The target is the protein kinase A anchor protein nuclear localisation signal domain-containing protein from Helotiales, possibly just one domain of it.

Target sequence: MTQPLILTLRLDGASEKLLTSLRTRYFPSSRNFLSAHITLFHALPPSNRPLYTSLLTTVTHRENRFTLGLKDPFPLGKKGVALNVSSFKLRKIHEELLAELRGKDVQLTEQDQRRLRPHVTVQNKVGEEEARRTLEEVRRKWGELEGVGEALSLWRSDVEEFSGV

Starting minibinder sequence: MSSSDGPRIIVRARSEESRGFLGDPELRRRVERLRSKINDEEYEVRENSPEALELLNRVGDRFDVEIIIFLR

The two are predicted to dock like this:
């Protein structure tokens, strides 16, 4: 059975390394399979892969790398912590991709049709008390940082690997 | 990157099992014509021609890889 596809924004190497170190510190090690990333679409139907790669090459050929804000840690439900991502350009890219996918009648999940709230997950799948302590600690240590969005990535992955992103 | 070649594209294996595309003679030959090996896990694909895109899609369907397409 072919797995759904995940589309992410890749950060510059330094930002990715820094944020991945936060995941190593706070995300339970037995459940932590991914480097830091920003998810744009969580479960794209795999039968449309040619459309996705075509759209991505078009967007990336046109668009320059862009700065984005990494700020305002927030609770990820009751079980984790994420950093907000602030970027007008990322919002516009996501809106364009979503419009193109809808125009081609791609069967999107309810989650993937929502307005994007871009974030980097630092922690998930922990108890509520631990998540609260992590949020307080991250807020104290992490003010406003900037990163650079440098690439769009398409993954074929087990849904379980991305369930805590 | 060259504007005449389209965006820079990297295919990266996500596991040891996924490195199979690097050792498959048929797929390896096709990738080698269109790209440069970066290391034991990654190839760069330097064009967005219909042939290159078809190869990317075929590799993505068969192997657990990350297809990374860089902004300018």
């Amino acid at each position: 059975m072919t797995q759904p596809l995940i589309l992410t924004l890749r950060l510059d190497g330094a930002s990715e390394k820094l944020l991945t170190s936060l995941r190593t510190r706070y995300f339970p090690s037995s459940r932590n399979f991914l480097s830091a990333h920003i998810t744009l679409f969580h479960a794209l139907p795999p039968s449309n892969r040619p459309l996705y790669t075509s759209l991505l090459t078009t967007v990336t050929h046109r668009e320059n790398r862009f700065t984005l804000g990494l700020k305002d840690p927030f609770p990820l439900g009751k079980k984790g912590v994420a950093l907000n991502v602030s970027s007008f350009k990322l919002r516009k890219i996501h809106e364009e991709l979503l419009a193109e996918l809808r125009g081609k009648d791609v069967q999107l999940t309810e989650q993937d049709q929502r307005r994007l709230r871009p974030h980097v997950t630092v922690q998930n799948k922990v108890g509520e008390e631990e998540a609260r302590r992590t949020l307080e600690e991250v807020r104290r240590k992490w003010g406003e940082l900037e990163g650079v969005g440098e690439a769009l990535s398409l993954w074929r992955s087990d849904v379980e690997e991305f369930s805590g992103v | 990157m060259s504007s005449s070649d389209g965006p820079r594209i990297i295919v990266r294996a996500r596991s040891e099992e996924s490195r199979g595309f690097l050792g498959d003679p048929e797929l390896r030959r096709r990738v080698e014509r269109l790209r440069s090996k970066i290391n034991d896990e990654e190839y760069e694909v330097r064009e967005n021609s219909p042939e290159a895109l078809e190869l990317l899609n075929r590799v993505g369907d068969r192997f657990d890889v990350e297809i990374i397409i860089f902004l300018r």

All structures here are predicted, and every effect on binding is computed from them rather than measured.

What does V59L, in the binder's third helix, do to the starting design? The substitution is predicted to be tolerated. Leucine adds one carbon, but neither side chain keeps a contact with the target. The starting design remains the incumbent, the best so far and the basis for the next variant.

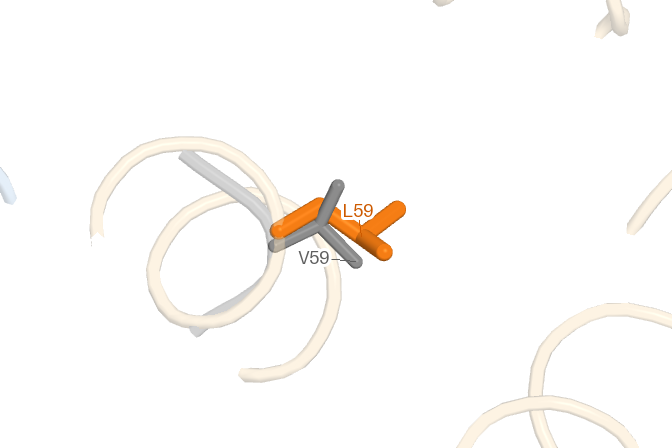
V59L is shown with the old side chain gray and the new one orange; target residues, blue in close-ups, are too distant to appear. Throughout, dashed lines are the polar contacts of just the one model drawn; some don't hold up in repeat predictions, and the text doesn't count them.

How does I69E, in the binder's fourth strand, fare? It is predicted to be severely damaging. Isoleucine rests against target L56, T57 and T60, while its backbone pairs with that of target L152. Glutamate gives these up for a salt bridge to target R65 and contact with A151, and the binder shifts position. A charge probably suits the original, largely nonpolar site poorly, and I69 stays.

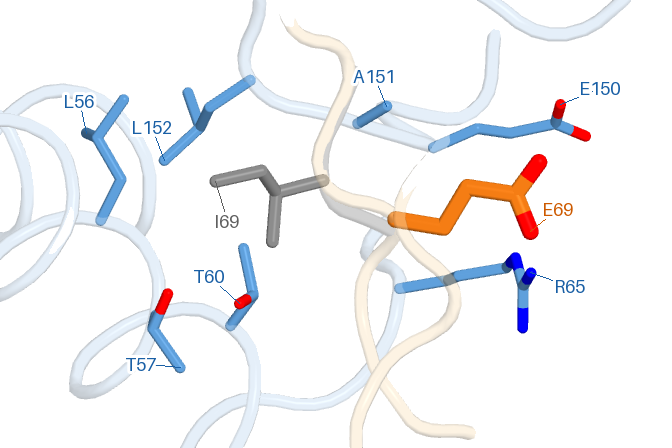
I69E is shown with target L56, T57, T60, R65, A151 and L152.

What if D61E lengthens an acid in the binder's third helix? Little change in binding is expected. The backbone hydrogen bond to target R156 survives, while the salt bridge to target R49 disappears. That bridge may be dispensable, or new contacts elsewhere may offset its loss. The incumbent keeps D61.

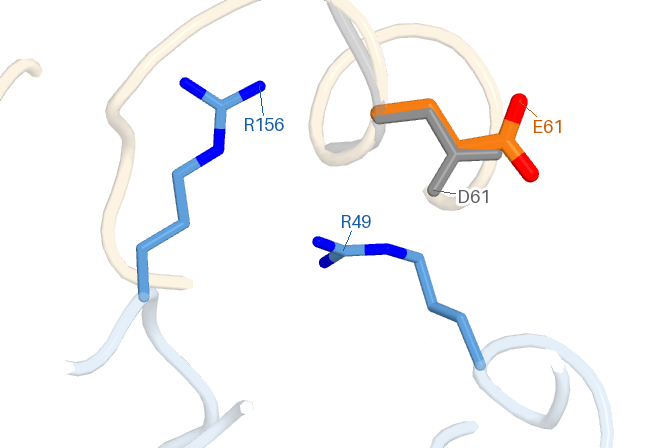
D61E appears beside target R49 and R156.

Does S3T, in the binder's opening loop, make a difference? It is predicted to be neutral. Neither serine nor the branched threonine settles against the target, and the substitution is not kept.

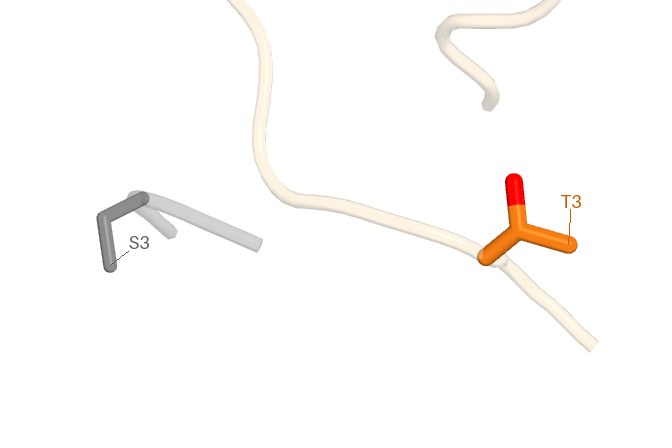
S3T is shown with the old binder overlaid on the new pose and no target residue nearby.

What comes of L53I in the binder's third helix? This too is predicted to be tolerated. Leucine grazes target T57, whereas isoleucine, which branches closer to the backbone, lies against target T53. One modest contact seems to replace another, and the incumbent stands.

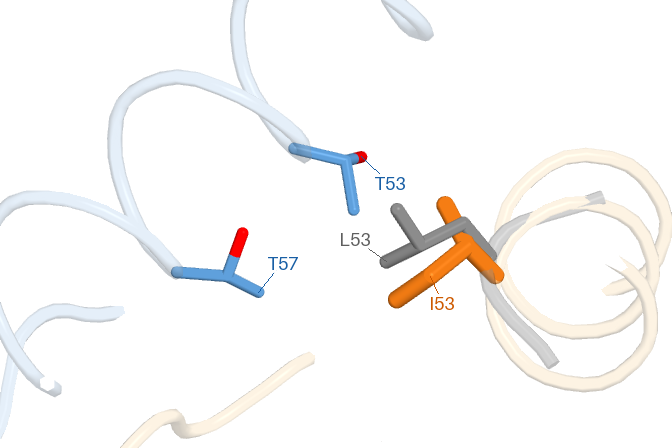
L53I is drawn with target T53 and T57.

How does the binder respond to E66I in its fourth strand? The substitution is expected to hurt badly. Glutamate forms a salt bridge with target R10, hydrogen bonds to S153, and lies against S153 and W155. Isoleucine's side chain can make neither polar interaction, which may explain the result, but the variant cannot be placed reliably on the target, so its contacts are unknown. E66 is retained.

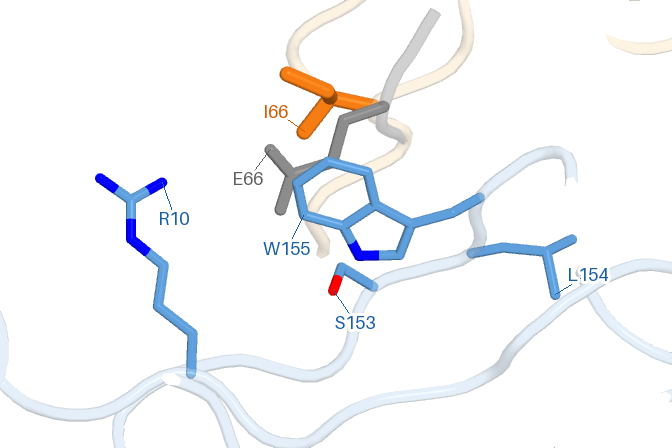
E66I is shown with target R10, S153, L154 and W155.

And D64N, which removes a charge from a binder loop? Predicted binding is essentially unchanged. Aspartate and asparagine both merely brush target R156, suggesting that the acid gains little from this positive neighbour. D64 stays.

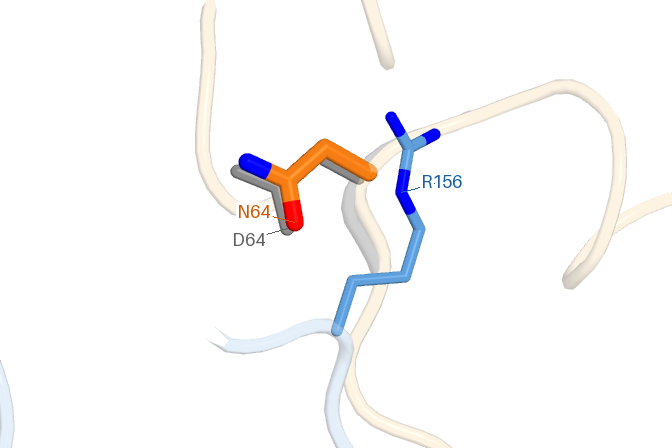
D64N appears near target R156.

What happens with I38L in the binder's second strand? It is predicted to be advantageous, and the variant becomes the incumbent. Neither residue has a lasting contact with the target, so the effect is presumably indirect. Binder P7 gains contact with target H61, and binder E42 takes over from E66 as the salt-bridge partner of target R10. Meanwhile, binder R14 loses its hydrogen bond to target R156, and binder I69 loses touch with target L56. These mixed changes do not clearly explain the gain.

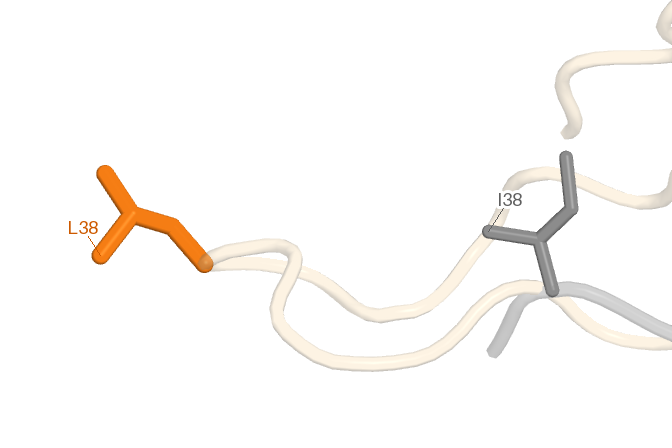
I38L is shown with the old binder overlaid on the new pose and no target residue in range.

With L38 in place, what does R30L do in the binder's second helix? The substitution is predicted to be tolerated. Both side chains lack a stable target contact. Elsewhere, binder R14 and D61 gain hydrogen bonds to target R156, while binder P7 loses contacts and E42 loses its salt bridge. The changes may cancel out, and R30 is kept.

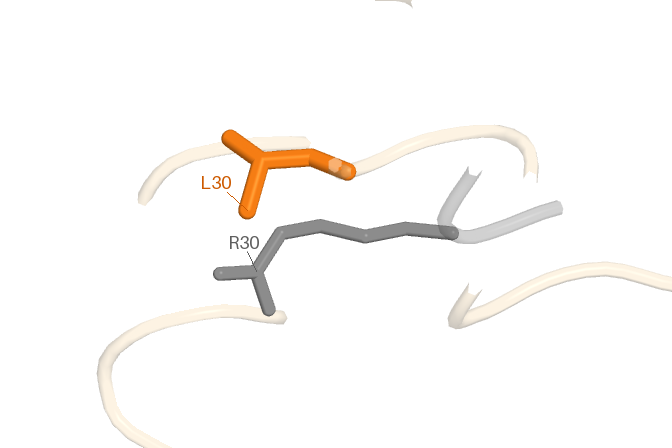
R30L is shown with the old binder superimposed on the new pose, away from target residues.

Would S15N, in a binder loop, alter matters? It is expected neither to help nor to hurt. One small polar residue replaces another, and neither engages the target consistently. The incumbent is unchanged.

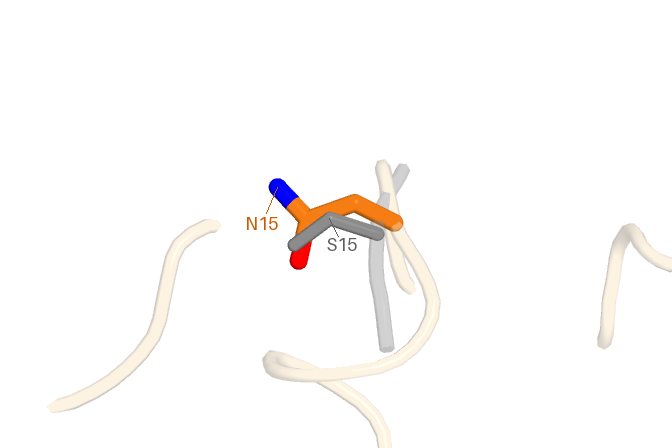
S15N has no target residue close enough to draw.

What about E66L in the binder's fourth strand? It is predicted to be highly damaging and is discarded. As with isoleucine, no dependable bound arrangement emerges. In this incumbent, E66 already lacks the salt bridge to target R10, but it still hydrogen bonds to target S153 and touches W155. Losing that bridge therefore cannot explain both results, and a more likely shared cause is the loss of a polar group beside target S153.

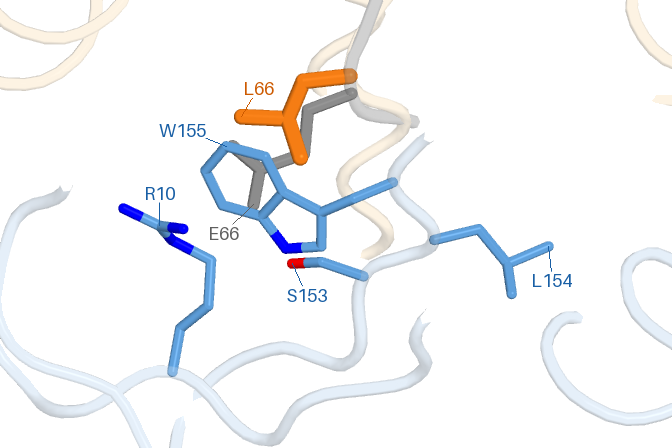
E66L is drawn with target R10, S153, L154 and W155.

How does R14H, in the loop after the binder's first strand, turn out? It is expected to hurt, so R14 stays. Both residues lie against target W155, so the direct contacts do not settle why. Arginine's length and positive charge may better suit that aromatic ring and the nearby target E161, its salt-bridge partner in the starting design. The variant also loses the bridge from binder E42 to target R10.

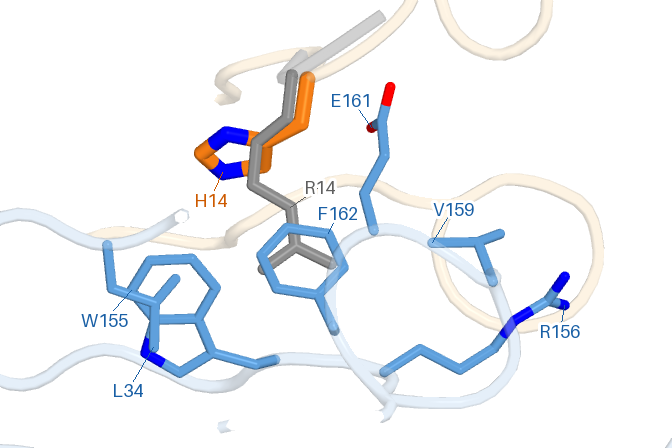
R14H is shown among target L34, W155, R156, V159, E161 and F162.

What follows from L71Y, near the binder's C-terminus? It is predicted to be tolerated, without advantage. Leucine touches target T60, E63, R65, F66 and E150. Tyrosine keeps these and the backbone pairing with E150, and also reaches target V59, N64, I93, A151 and L152. However, binder R72 loses its packing against target H61, R62 and E63. The larger residue seems to gain at its neighbour's expense, and L71 remains.

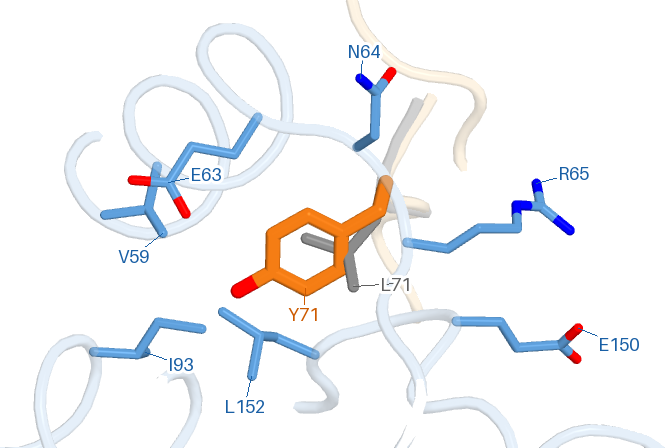
L71Y is shown with target V59, E63, N64, R65, I93, E150 and L152.

Does F70Y, in the binder's fourth strand, change the picture? The prediction is about the same as for the incumbent. Either ring sits against target E150 and A151, and the added hydroxyl finds no evident partner. F70 is retained.

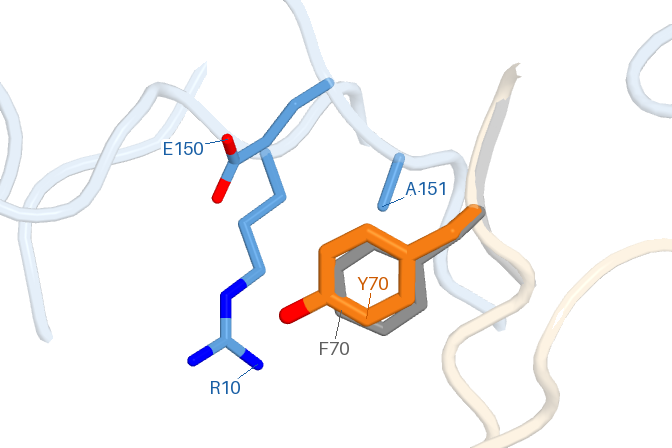
F70Y appears with target R10, E150 and A151.

What does V65W do in the same strand? It is predicted to be damaging and is left behind. Valine only skims target L154 and W155, and tryptophan, for all its size, only skims target R49 and L154. Some packing is gained elsewhere, but the salt bridges from binder E42 to target R10 and from binder D61 to target R49 both vanish. The bulk may disturb its surroundings while contributing little itself.

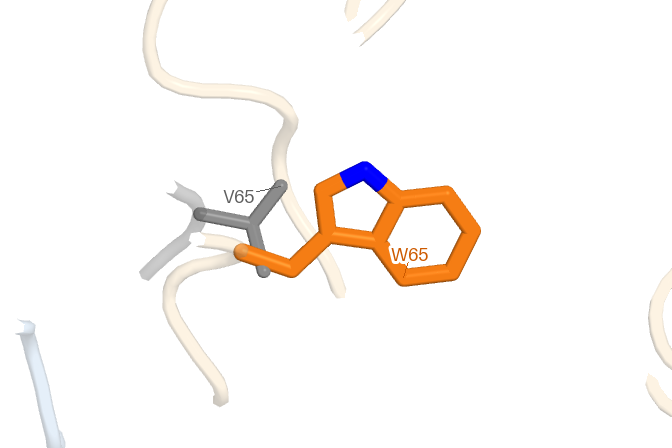
V65W is shown with no target residue near enough to include.

How does R35M, in the binder's second strand, compare? It is expected to help, and it joins L38 in a new incumbent. Neither arginine nor methionine holds a target contact. Elsewhere, binder E66 takes back the salt bridge to target R10 from binder E42, and binder I69 again meets target L56. Better seating of the fourth strand is a possible explanation, though an uncertain one, since I38L is favored despite the opposite changes.

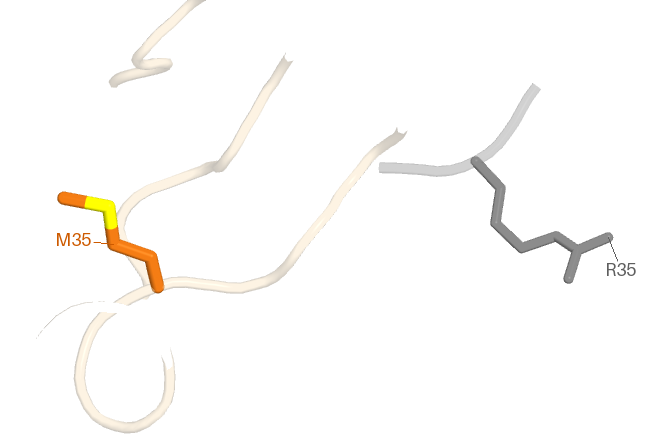
R35M is shown with the old binder overlaid on the new pose and no target residue close by.

What does V59L in the binder's third helix do on this new background? Once more it is predicted to be tolerated. Neither side chain makes a persistent target contact, and the incumbent keeps V59.

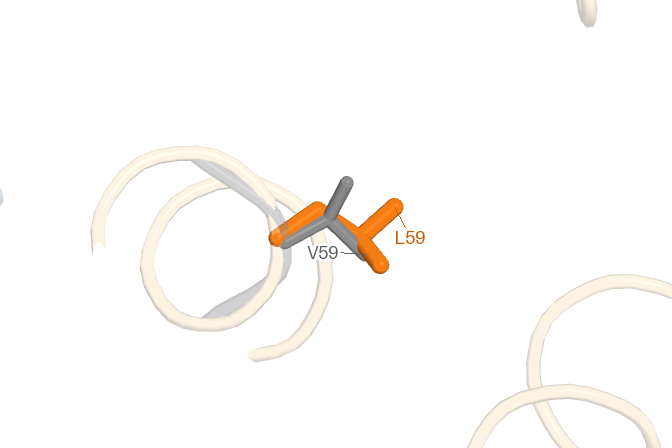
V59L is shown without any nearby target residue.

The best design overall carries I38L and R35M. It is predicted to bind better than the starting design, and its interface is modelled with confidence.

Final sequence: MSSSDGPRIIVRARSEESRGFLGDPELRRRVERLMSKLNDEEYEVRENSPEALELLNRVGDRFDVEIIIFLR

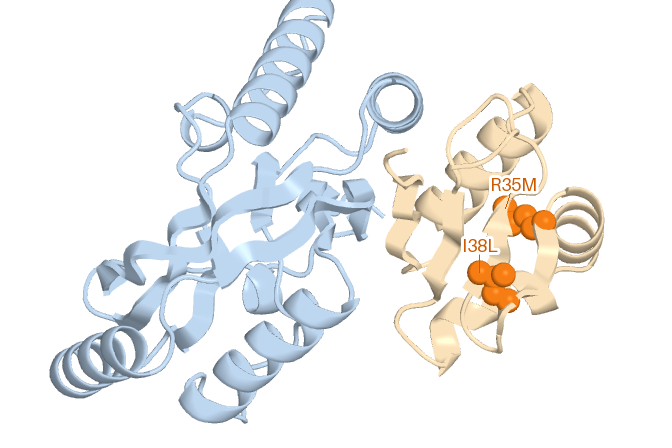
The final complex shows the target in pale blue and the binder in pale orange, with the substituted side chains L38 and M35 as orange spheres.

For this target, the predictions favor a binder strand that runs alongside the target's own, with backbone hydrogen bonds from binder I67, I69 and L71 to target L154, L152 and E150. Binder position 69 is best served by a hydrophobic side chain against target L56, T57 and T60. Position 66 favors glutamate, which can hydrogen bond to target S153 and pair with R10, and position 14 favors arginine over histidine beside target W155 and E161.

Around this core, binder N57, G60 and D61 meet target R49, while binder P7 and R72 flank target H61. The predictions allow either acid at binder position 61, phenylalanine or tyrosine at 70, and leucine or tyrosine at 71. They disfavor an acid at 69, aliphatic residues at 66 and tryptophan's bulk at 65. Both predicted gains come from methionine at 35 and leucine at 38, so positions away from the interface deserve attention too.